Fitting a helical minibinder to an odorant-binding protein

The site on this odorant-binding protein from butterflies (Papilionoidea) poses a mixed chemical problem. Its helices present oily side chains, while the surrounding loops offer proline rings, exposed backbone and charges of both signs. A binder has to cover the oily patches without stranding polar groups away from water, and the one examined here has 73 residues and three helices to do it with.

The target sequence is MIRLFSFVTLFILVTKADVFVQAPNRGATLKPISVCCDIPEIGDPKHLAECSNPRPIGPCNDVQCVFEKSGFLVDENTLNKESYKKHLLKWLEDNKGWTGAIEKVINECVEKDIRQYLDYPCKAYDVFACTGIAMLKISTSQGPPPLPPNLPPECLNPPHIENPRKCCQIPPIFTKDEFESCGFKEENVDKPRHGPPDCSKQLCLLKSRNLVKDGDKVDHEAMISFMDKWVEANQDFKPTVESAKTKCLAQEIPGPMEICEANKIVFCISSVLFTECPKWVTGDDDCKKLRDHIDTCSKYFS

The starting binder is GRSPRLQRKARRIARYFLKQLLDNYGYYADSDPSIIFAFFALPRKIQAYLDAEEDDEEAFDEIVEMYFALLYH

Co-folded model of the target and the binder:
Amino acid sequence: MIRLFSFVTLFILVTKADVFVQAPNRGATLKPISVCCDIPEIGDPKHLAECSNPRPIGPCNDVQCVFEKSGFLVDENTLNKESYKKHLLKWLEDNKGWTGAIEKVINECVEKDIRQYLDYPCKAYDVFACTGIAMLKISTSQGPPPLPPNLPPECLNPPHIENPRKCCQIPPIFTKDEFESCGFKEENVDKPRHGPPDCSKQLCLLKSRNLVKDGDKVDHEAMISFMDKWVEANQDFKPTVESAKTKCLAQEIPGPMEICEANKIVFCISSVLFTECPKWVTGDDDCKKLRDHIDTCSKYFS
Amino acid sequence: GRSPRLQRKARRIARYFLKQLLDNYGYYADSDPSIIFAFFALPRKIQAYLDAEEDDEEAFDEIVEMYFALLYH
Repeated sequence: MIRLFSFVTLFILVTKADVFVQAPNRGATLKPISVCCDIPEIGDPKHLAECSNPRPIGPCNDVQCVFEKSGFLVDENTLNKESYKKHLLKWLEDNKGWTGAIEKVINECVEKDIRQYLDYPCKAYDVFACTGIAMLKISTSQGPPPLPPNLPPECLNPPHIENPRKCCQIPPIFTKDEFESCGFKEENVDKPRHGPPDCSKQLCLLKSRNLVKDGDKVDHEAMISFMDKWVEANQDFKPTVESAKTKCLAQEIPGPMEICEANKIVFCISSVLFTECPKWVTGDDDCKKLRDHIDTCSKYFS
Repeated sequence: GRSPRLQRKARRIARYFLKQLLDNYGYYADSDPSIIFAFFALPRKIQAYLDAEEDDEEAFDEIVEMYFALLYH
């Protein structure tokens, strides 16, 4: 089965199409702000421990668990404002330097009706994220931070979608044999993929199509010609490829030096092909939500 | 603008966020196209913030919000 190794499949789908559904808990890989940022933990240590071992499945299950056990919810979707305020004020007794921050949290995250962005109600997540963002901004601010979020609220909670690759089928760019010759293998969903991708594998694939010059630099003109040839067989993607040329190949991509040029360009093109997909699935509620999210939020991430 | 102490704290936090994103870069790049544009853009935005000569408090606040969008996704 060779046709399923697309450009996006090359760089994202080295594993099975269901990788997102079966991947490790996505929320667990980034560490909380209490680790980095001199912000004392606000959650009750007993309930944090009970709710993290094992961590419940889902986008807000450990935070929901903590809020429920702590008595911060009237029901699944309704904050117990008095209980949460009481907890924050009690927490403040041991953390007195945080008075201004807690007053802000009470005004903006507890007393205000904050918007939710998840498919099902997750009031605890919205409140806890609002609390954490406010605490961190205040801890680095010379004065009061802007009251409204800098991003639209819906961009703070991307939708959780089973198998988001179903929303856009991108035709293959490299063959399975090319992937295997460069050290890519089909792998179990449990295999760790940490750190930036090994640049030598990406360079190997690009070299197989004469897309590299001077040993390790992407030949931008060759890459443009290669994508134009791919479009000859994939005409629906012509406007999308023109966008990718402009965003990814017209100039050097800025960013940290730890990510090599080959990876920067490949990831940029993969992002454009998916987010500007001309064959976006219609009639699927998950894909509708994802389309709306991308259309609303992607401009703030450019 | 922010005091030099607060600027150093904000920059330390931004560097910490960048390290977390880089340590998880392959996982997110391979695993979840729904946030691919955010995961592509955020390391660039942090690096630009860190390289800037002047302290851009609004850029830092945006970085914080974007990081939380990924943290709880």

All the structures and outcomes below are computed predictions, and none has been measured. Each candidate is made from the best design so far, called the template, and is compared with it. Swaps always refer to binder positions.

I36V likely makes the binder neither tighter nor looser than the template. Ile36, in the binder's second helix, rests against the target's Phe267 and Ser271. Valine is one carbon smaller, lets go of both and only grazes target Arg3, while binder Lys45 picks up a contact with target Phe301. That gain may offset the loss. The template stays as it is.

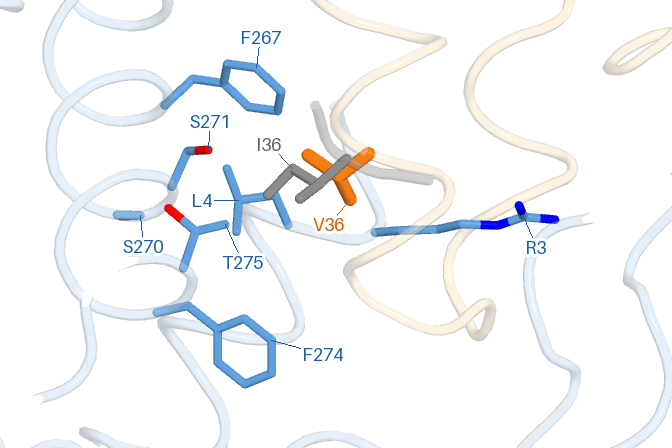
I36V, with the old side chain in gray, the new one in orange and target residues, including Arg3, Phe267 and Ser271, in blue. In every panel, a dashed line is a polar contact in that particular model; the text goes by what most predictions agree on, which may be fewer bonds.

With Q47V, the binder is predicted to grip the target far worse. Gln47, further along the second helix, lies against Gly255 and Pro256 in a target loop. The candidate cannot be placed reliably on the target, so its contacts are unknown. A short, branched valine may fail to reach the loop, and it also suits a helix less well. Gln47 stays.

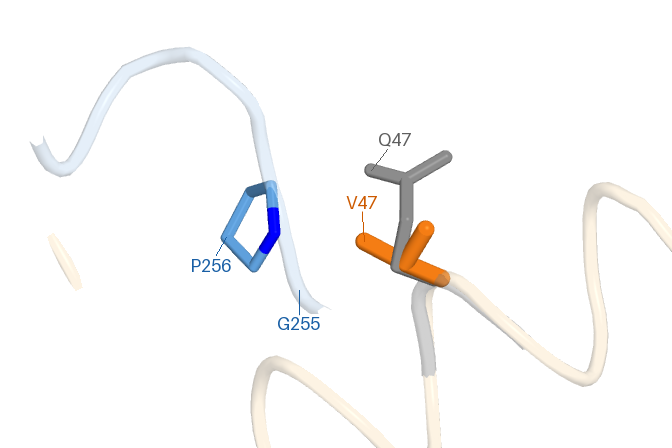
Q47V laid onto the template's pose, beside target Gly255 and Pro256.

In mutant R2Y, predicted target binding is diminished. Arg2 sits in the binder's opening loop and donates a hydrogen bond to the backbone of target Thr140. A stiffer tyrosine may be unable to reproduce that bond, though the modelled complex is too uncertain to confirm this. The template keeps arginine.

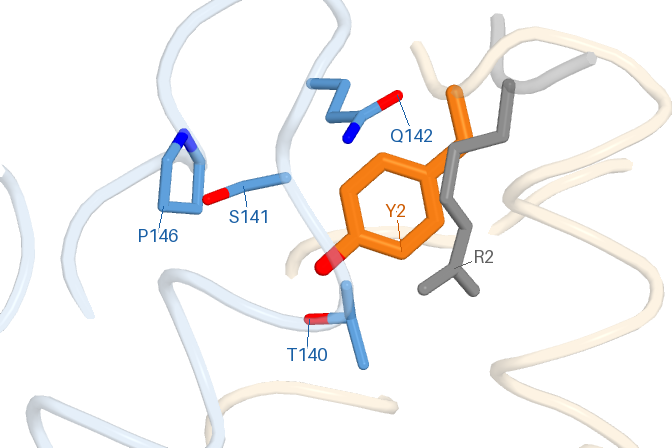
R2Y near target Thr140, Ser141 and Gln142.

Next is K45A: computed binding deteriorates versus the template. Lys45, in the binder's second helix, only brushes target Tyr300, and the alanine candidate has no dependable bound arrangement. So faint a contact does not explain the loss, and the swap is dropped.

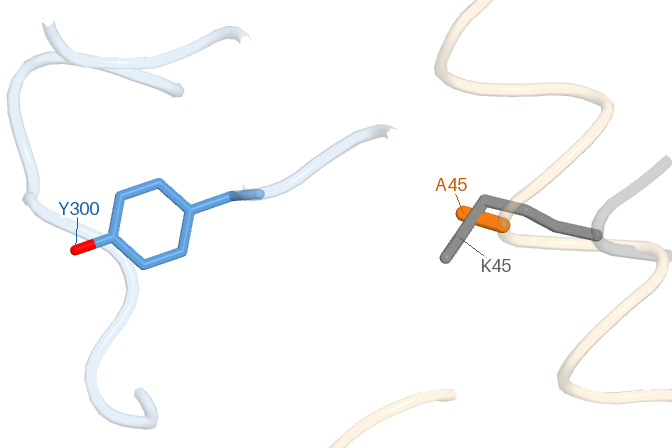
K45A beside target Tyr300.

K45H likely makes the binder looser than the template. Histidine puts a ring where the lysine skims target Tyr300, and again the binder's placement is uncertain. Both alanine and the mostly neutral histidine give up a long, positively charged side chain, so charge or reach may matter here. Lys45 remains.

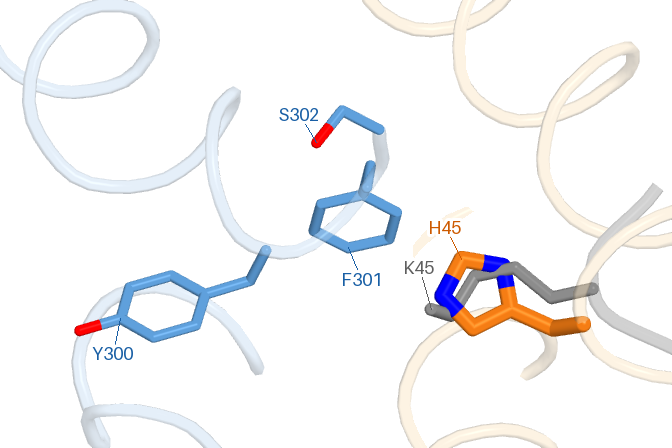
K45H laid onto the template's pose, with target Tyr300, Phe301 and Ser302.

With F37I, the binder is expected to grip the target better. Phe37, in the second helix, touches the target's His293, Cys297, Ser298 and Phe301. Isoleucine keeps Phe301 and otherwise turns to target Thr275 and Ile294. A compact, branched side chain plausibly fits between these helical residues better than a broad ring. The gain comes even though binder Asp30 loses a backbone hydrogen bond to target Arg165. This candidate becomes the template.

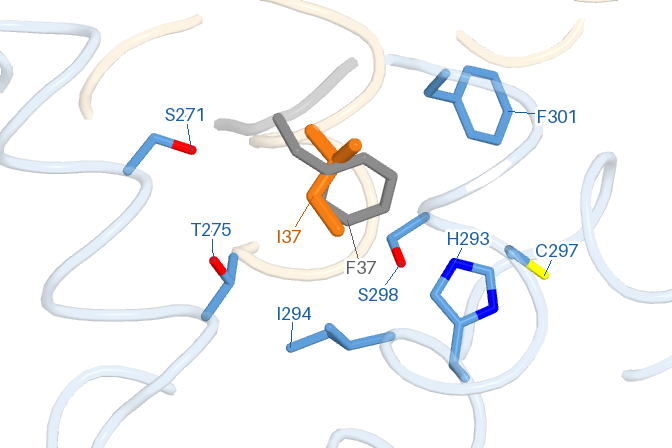
F37I among target Thr275, His293, Ile294, Cys297, Ser298 and Phe301.

In mutant E65F, modelled target binding is preserved. Glu65, in the binder's third helix, forms a salt bridge with target Lys137 and hydrogen bonds to the target backbone at Asn150 and Leu151. Phenylalanine gives these up, stays against target Ile133, Pro149 and Leu156, and adds Tyr117, Leu147 and Pro148. Nonpolar packing seems to repay the lost polar bonds, without a clear surplus. The template keeps Glu65.

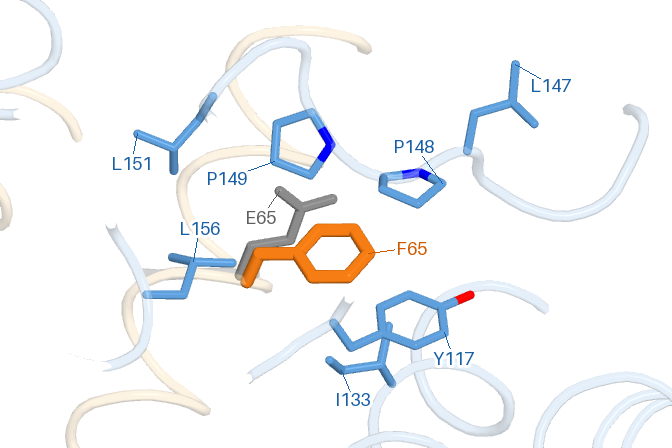
E65F with target Tyr117, Ile133, Leu147, Pro148, Pro149 and Leu156.

For L22H, predicted binding deteriorates sharply versus the template. Leu22, in the binder's first helix, leans on Glu258 and Ile259 in a target loop. No trustworthy pose emerges for the candidate, but a polar ring is probably a poor substitute for leucine against the oily Ile259. The swap is set aside.

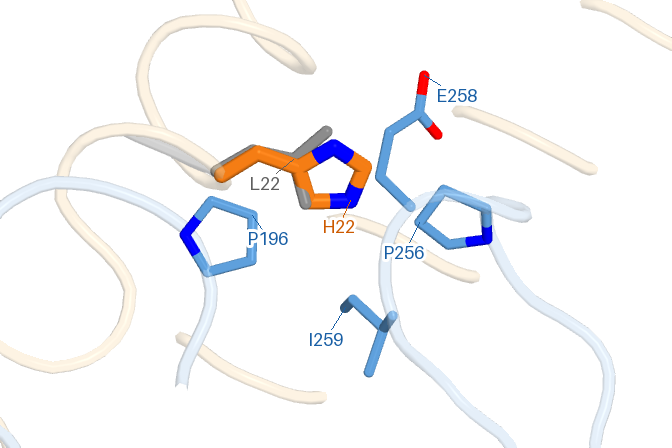
L22H laid onto the template's pose, near target Pro196, Pro256, Glu258 and Ile259.

R12V/M66V likely gives a looser binder than the template. In the first helix, Arg12 pairs with target Asp38 and hydrogen bonds to the backbone of target Cys36. In the third, Met66 nestles against target Leu151 and Phe301. Valine has neither arginine's charge nor methionine's reach, so either swap could be responsible, and the candidate's pose is too doubtful to say more. Neither is kept.

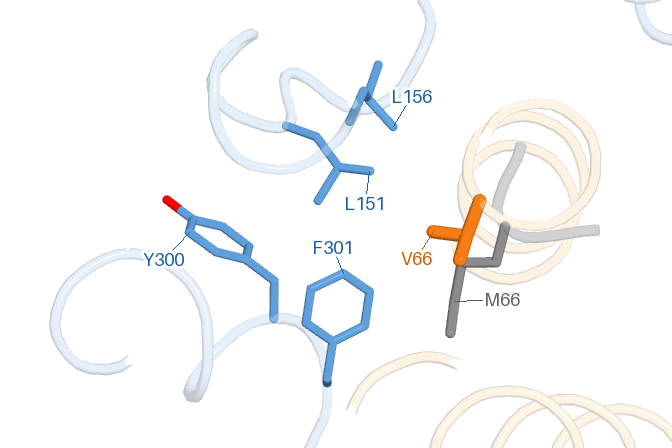
The M66V swap, with target Leu151, Leu156, Tyr300 and Phe301.

With G26D, the binder is predicted to grip the target better. Gly26, late in the first helix, makes only glancing contact with target Arg3 and Gly195. Aspartate reaches the backbone of target Asp198 with a hydrogen bond, although this brings like charges close together. Elsewhere, binder Leu22 meets target Pro197, binder Asn24 bonds to target His194, and binder Arg44 bonds to the backbone of target Ser302. Together these gains may outweigh the repulsion. Asp26 joins Ile37 in the template.

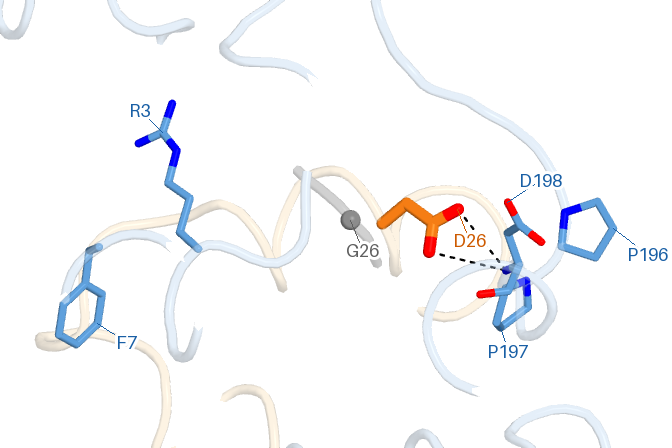
G26D near target Arg3, Pro196, Pro197 and Asp198.

In the double mutant P43L/Y72K, computed target binding is greatly enhanced. Pro43, in the binder's second helix, touches target Pro256 and Ile259, and leucine retains only Pro256. Its benefit, if any, may lie within the helix, since leucine restores the backbone hydrogen bond donor that proline lacks.

At the end of the third helix, Tyr72 lies against the target's Val63, Tyr125, Phe128 and Ala129. Lysine runs alongside target Leu118 and Tyr125 and forms a salt bridge with Asp126, which suits its greasy stem and charged tip. Binder Tyr16 also gains a hydrogen bond to the backbone of target Lys31, while binder Asp26 loses both its bond to target Asp198 and the close approach of their charges. This candidate cannot divide the credit between the swaps, and both enter the template.

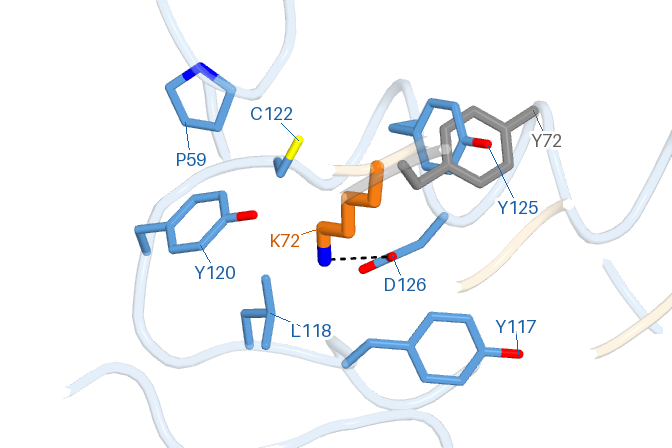
The Y72K swap, with target Tyr117, Leu118, Tyr120, Tyr125 and Asp126.

Next is S34L: predicted binding improves over the template. Ser34, near the start of the binder's second helix, touches target Pro158. Leucine holds that contact and extends to Leu290, His293 and Ile294 on a target helix, probably covering a largely nonpolar patch that serine is too small to reach. Nearby, binder Ile37 settles against target Ser271, and binder Ala38 against target Phe301. Leu34 is carried forward.

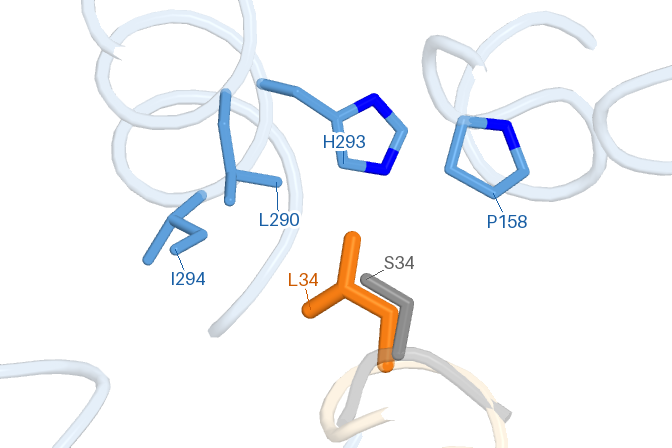
S34L with target Pro158, Leu290, His293 and Ile294.

A69V/K72Y likely loosens the binder relative to the template. In the third helix, Ala69 contacts target Tyr117 and Leu156, and valine trades Tyr117 for Pro158. Tyrosine at binder position 72 lies against target Tyr125 and Phe128, but forfeits the lysine's salt bridge to Asp126 and its hydrogen bonds with Tyr117 and Tyr120. This fits a useful role for Lys72, although the bulkier valine could also be at fault. The template keeps Ala69 and Lys72.

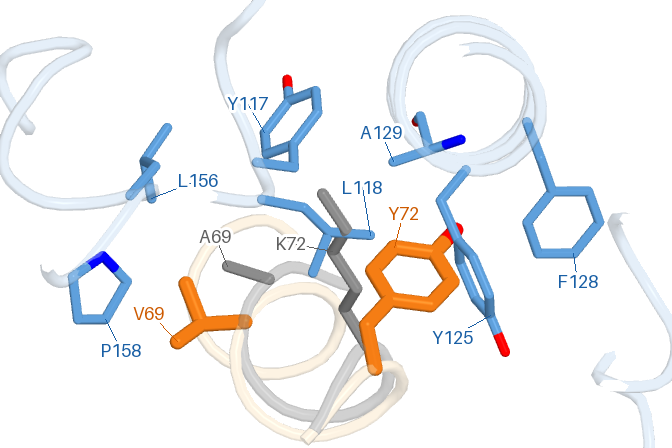
A69V/K72Y with target Tyr117, Tyr125, Phe128, Leu156 and Pro158.

With L22W, the modelled binder grips the target far worse. Leu22 now sits against target Pro197, Glu258 and Ile259. Tryptophan touches a broad stretch of the target, including Ile253, Pro256, Ile259 and Phe267, and bonds to the backbone of Pro254. However, the whole binder shifts, pulling its Tyr16 away from target Pro32 and Val35 and its Asn24 from target Ala28. The large ring seems to win local contacts at the expense of the wider fit. Leu22 stays.

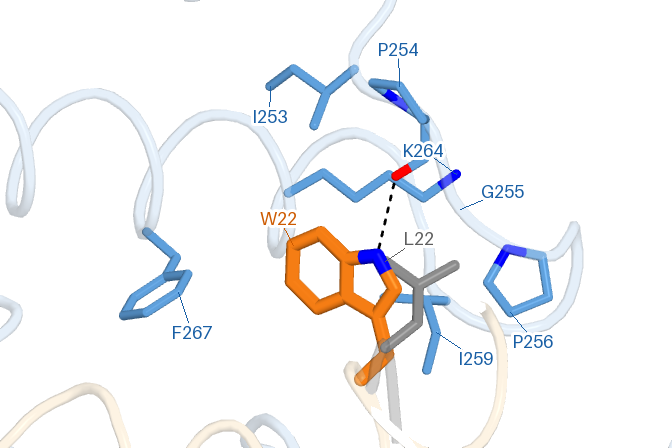
L22W, with the old binder laid onto the new pose, among target Ile253, Pro254, Pro256, Ile259 and Phe267.

In mutant I13L, predicted target binding is about the same. Ile13, in the binder's first helix, contacts target Cys37 and Leu136, and leucine keeps both while adding Ile33. Binder Tyr16 moves its hydrogen bond from the backbone of target Pro32 to that of Ile33, and binder Arg12 loses its salt bridge with target Asp38. The changes appear to cancel, and the template keeps Ile13.

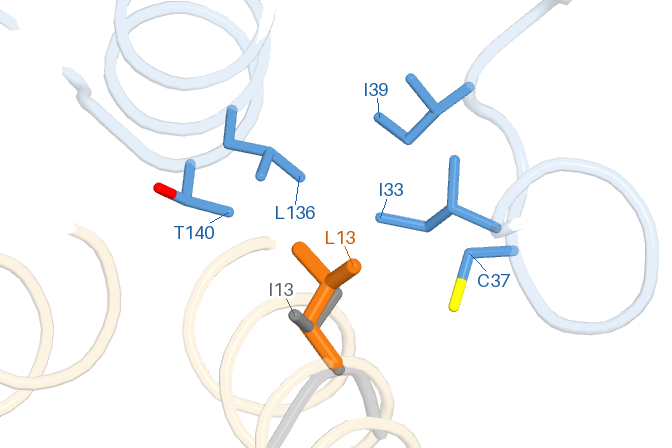
I13L with target Ile33, Cys37 and Leu136.

The best design overall carries G26D/S34L/F37I/P43L/Y72K. It is predicted to bind far better than the starting binder, and its interface is modelled with confidence.

Its sequence is GRSPRLQRKARRIARYFLKQLLDNYDYYADSDPLIIIAFFALLRKIQAYLDAEEDDEEAFDEIVEMYFALLKH

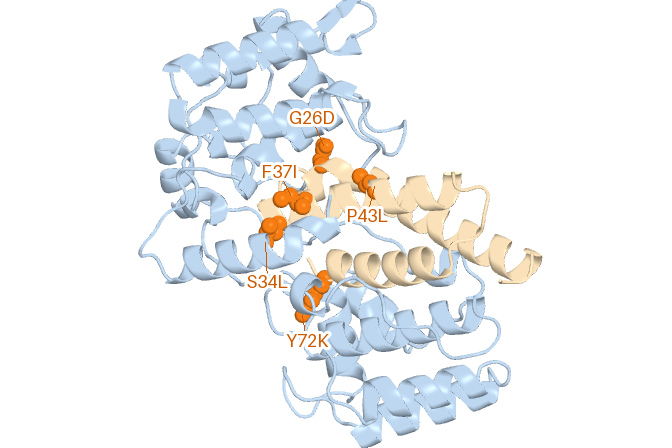
The whole final complex, with the target in pale blue, the binder in pale orange and the side chains that differ from the start as orange spheres.

Against this target, the predictions favor medium-sized aliphatic side chains at several nonpolar contacts. Binder Leu22 lies against target Pro197 and Ile259, binder Leu34 reaches target Leu290 and Ile294, and binder Ile37 ends up beside target Ser271. They also favor leucine at binder position 43 together with lysine at 72, where the positive charge meets target Asp126, though neither swap is tested alone. Aspartate is preferred to glycine at binder position 26, and in the final model it pairs with target Arg193.

The predictions also favor keeping the binder's long polar residues Arg2, Lys45 and especially Gln47, along with Arg12 and Met66, which are only tested as a pair. There is more freedom at binder positions 13 and 36, which tolerate the similar aliphatic residues tried, and at 65, which takes either glutamate or phenylalanine. The swaps most worth avoiding are valine at 47 and histidine or tryptophan at 22, where even a side chain that touches more of the target can leave predicted binding far weaker.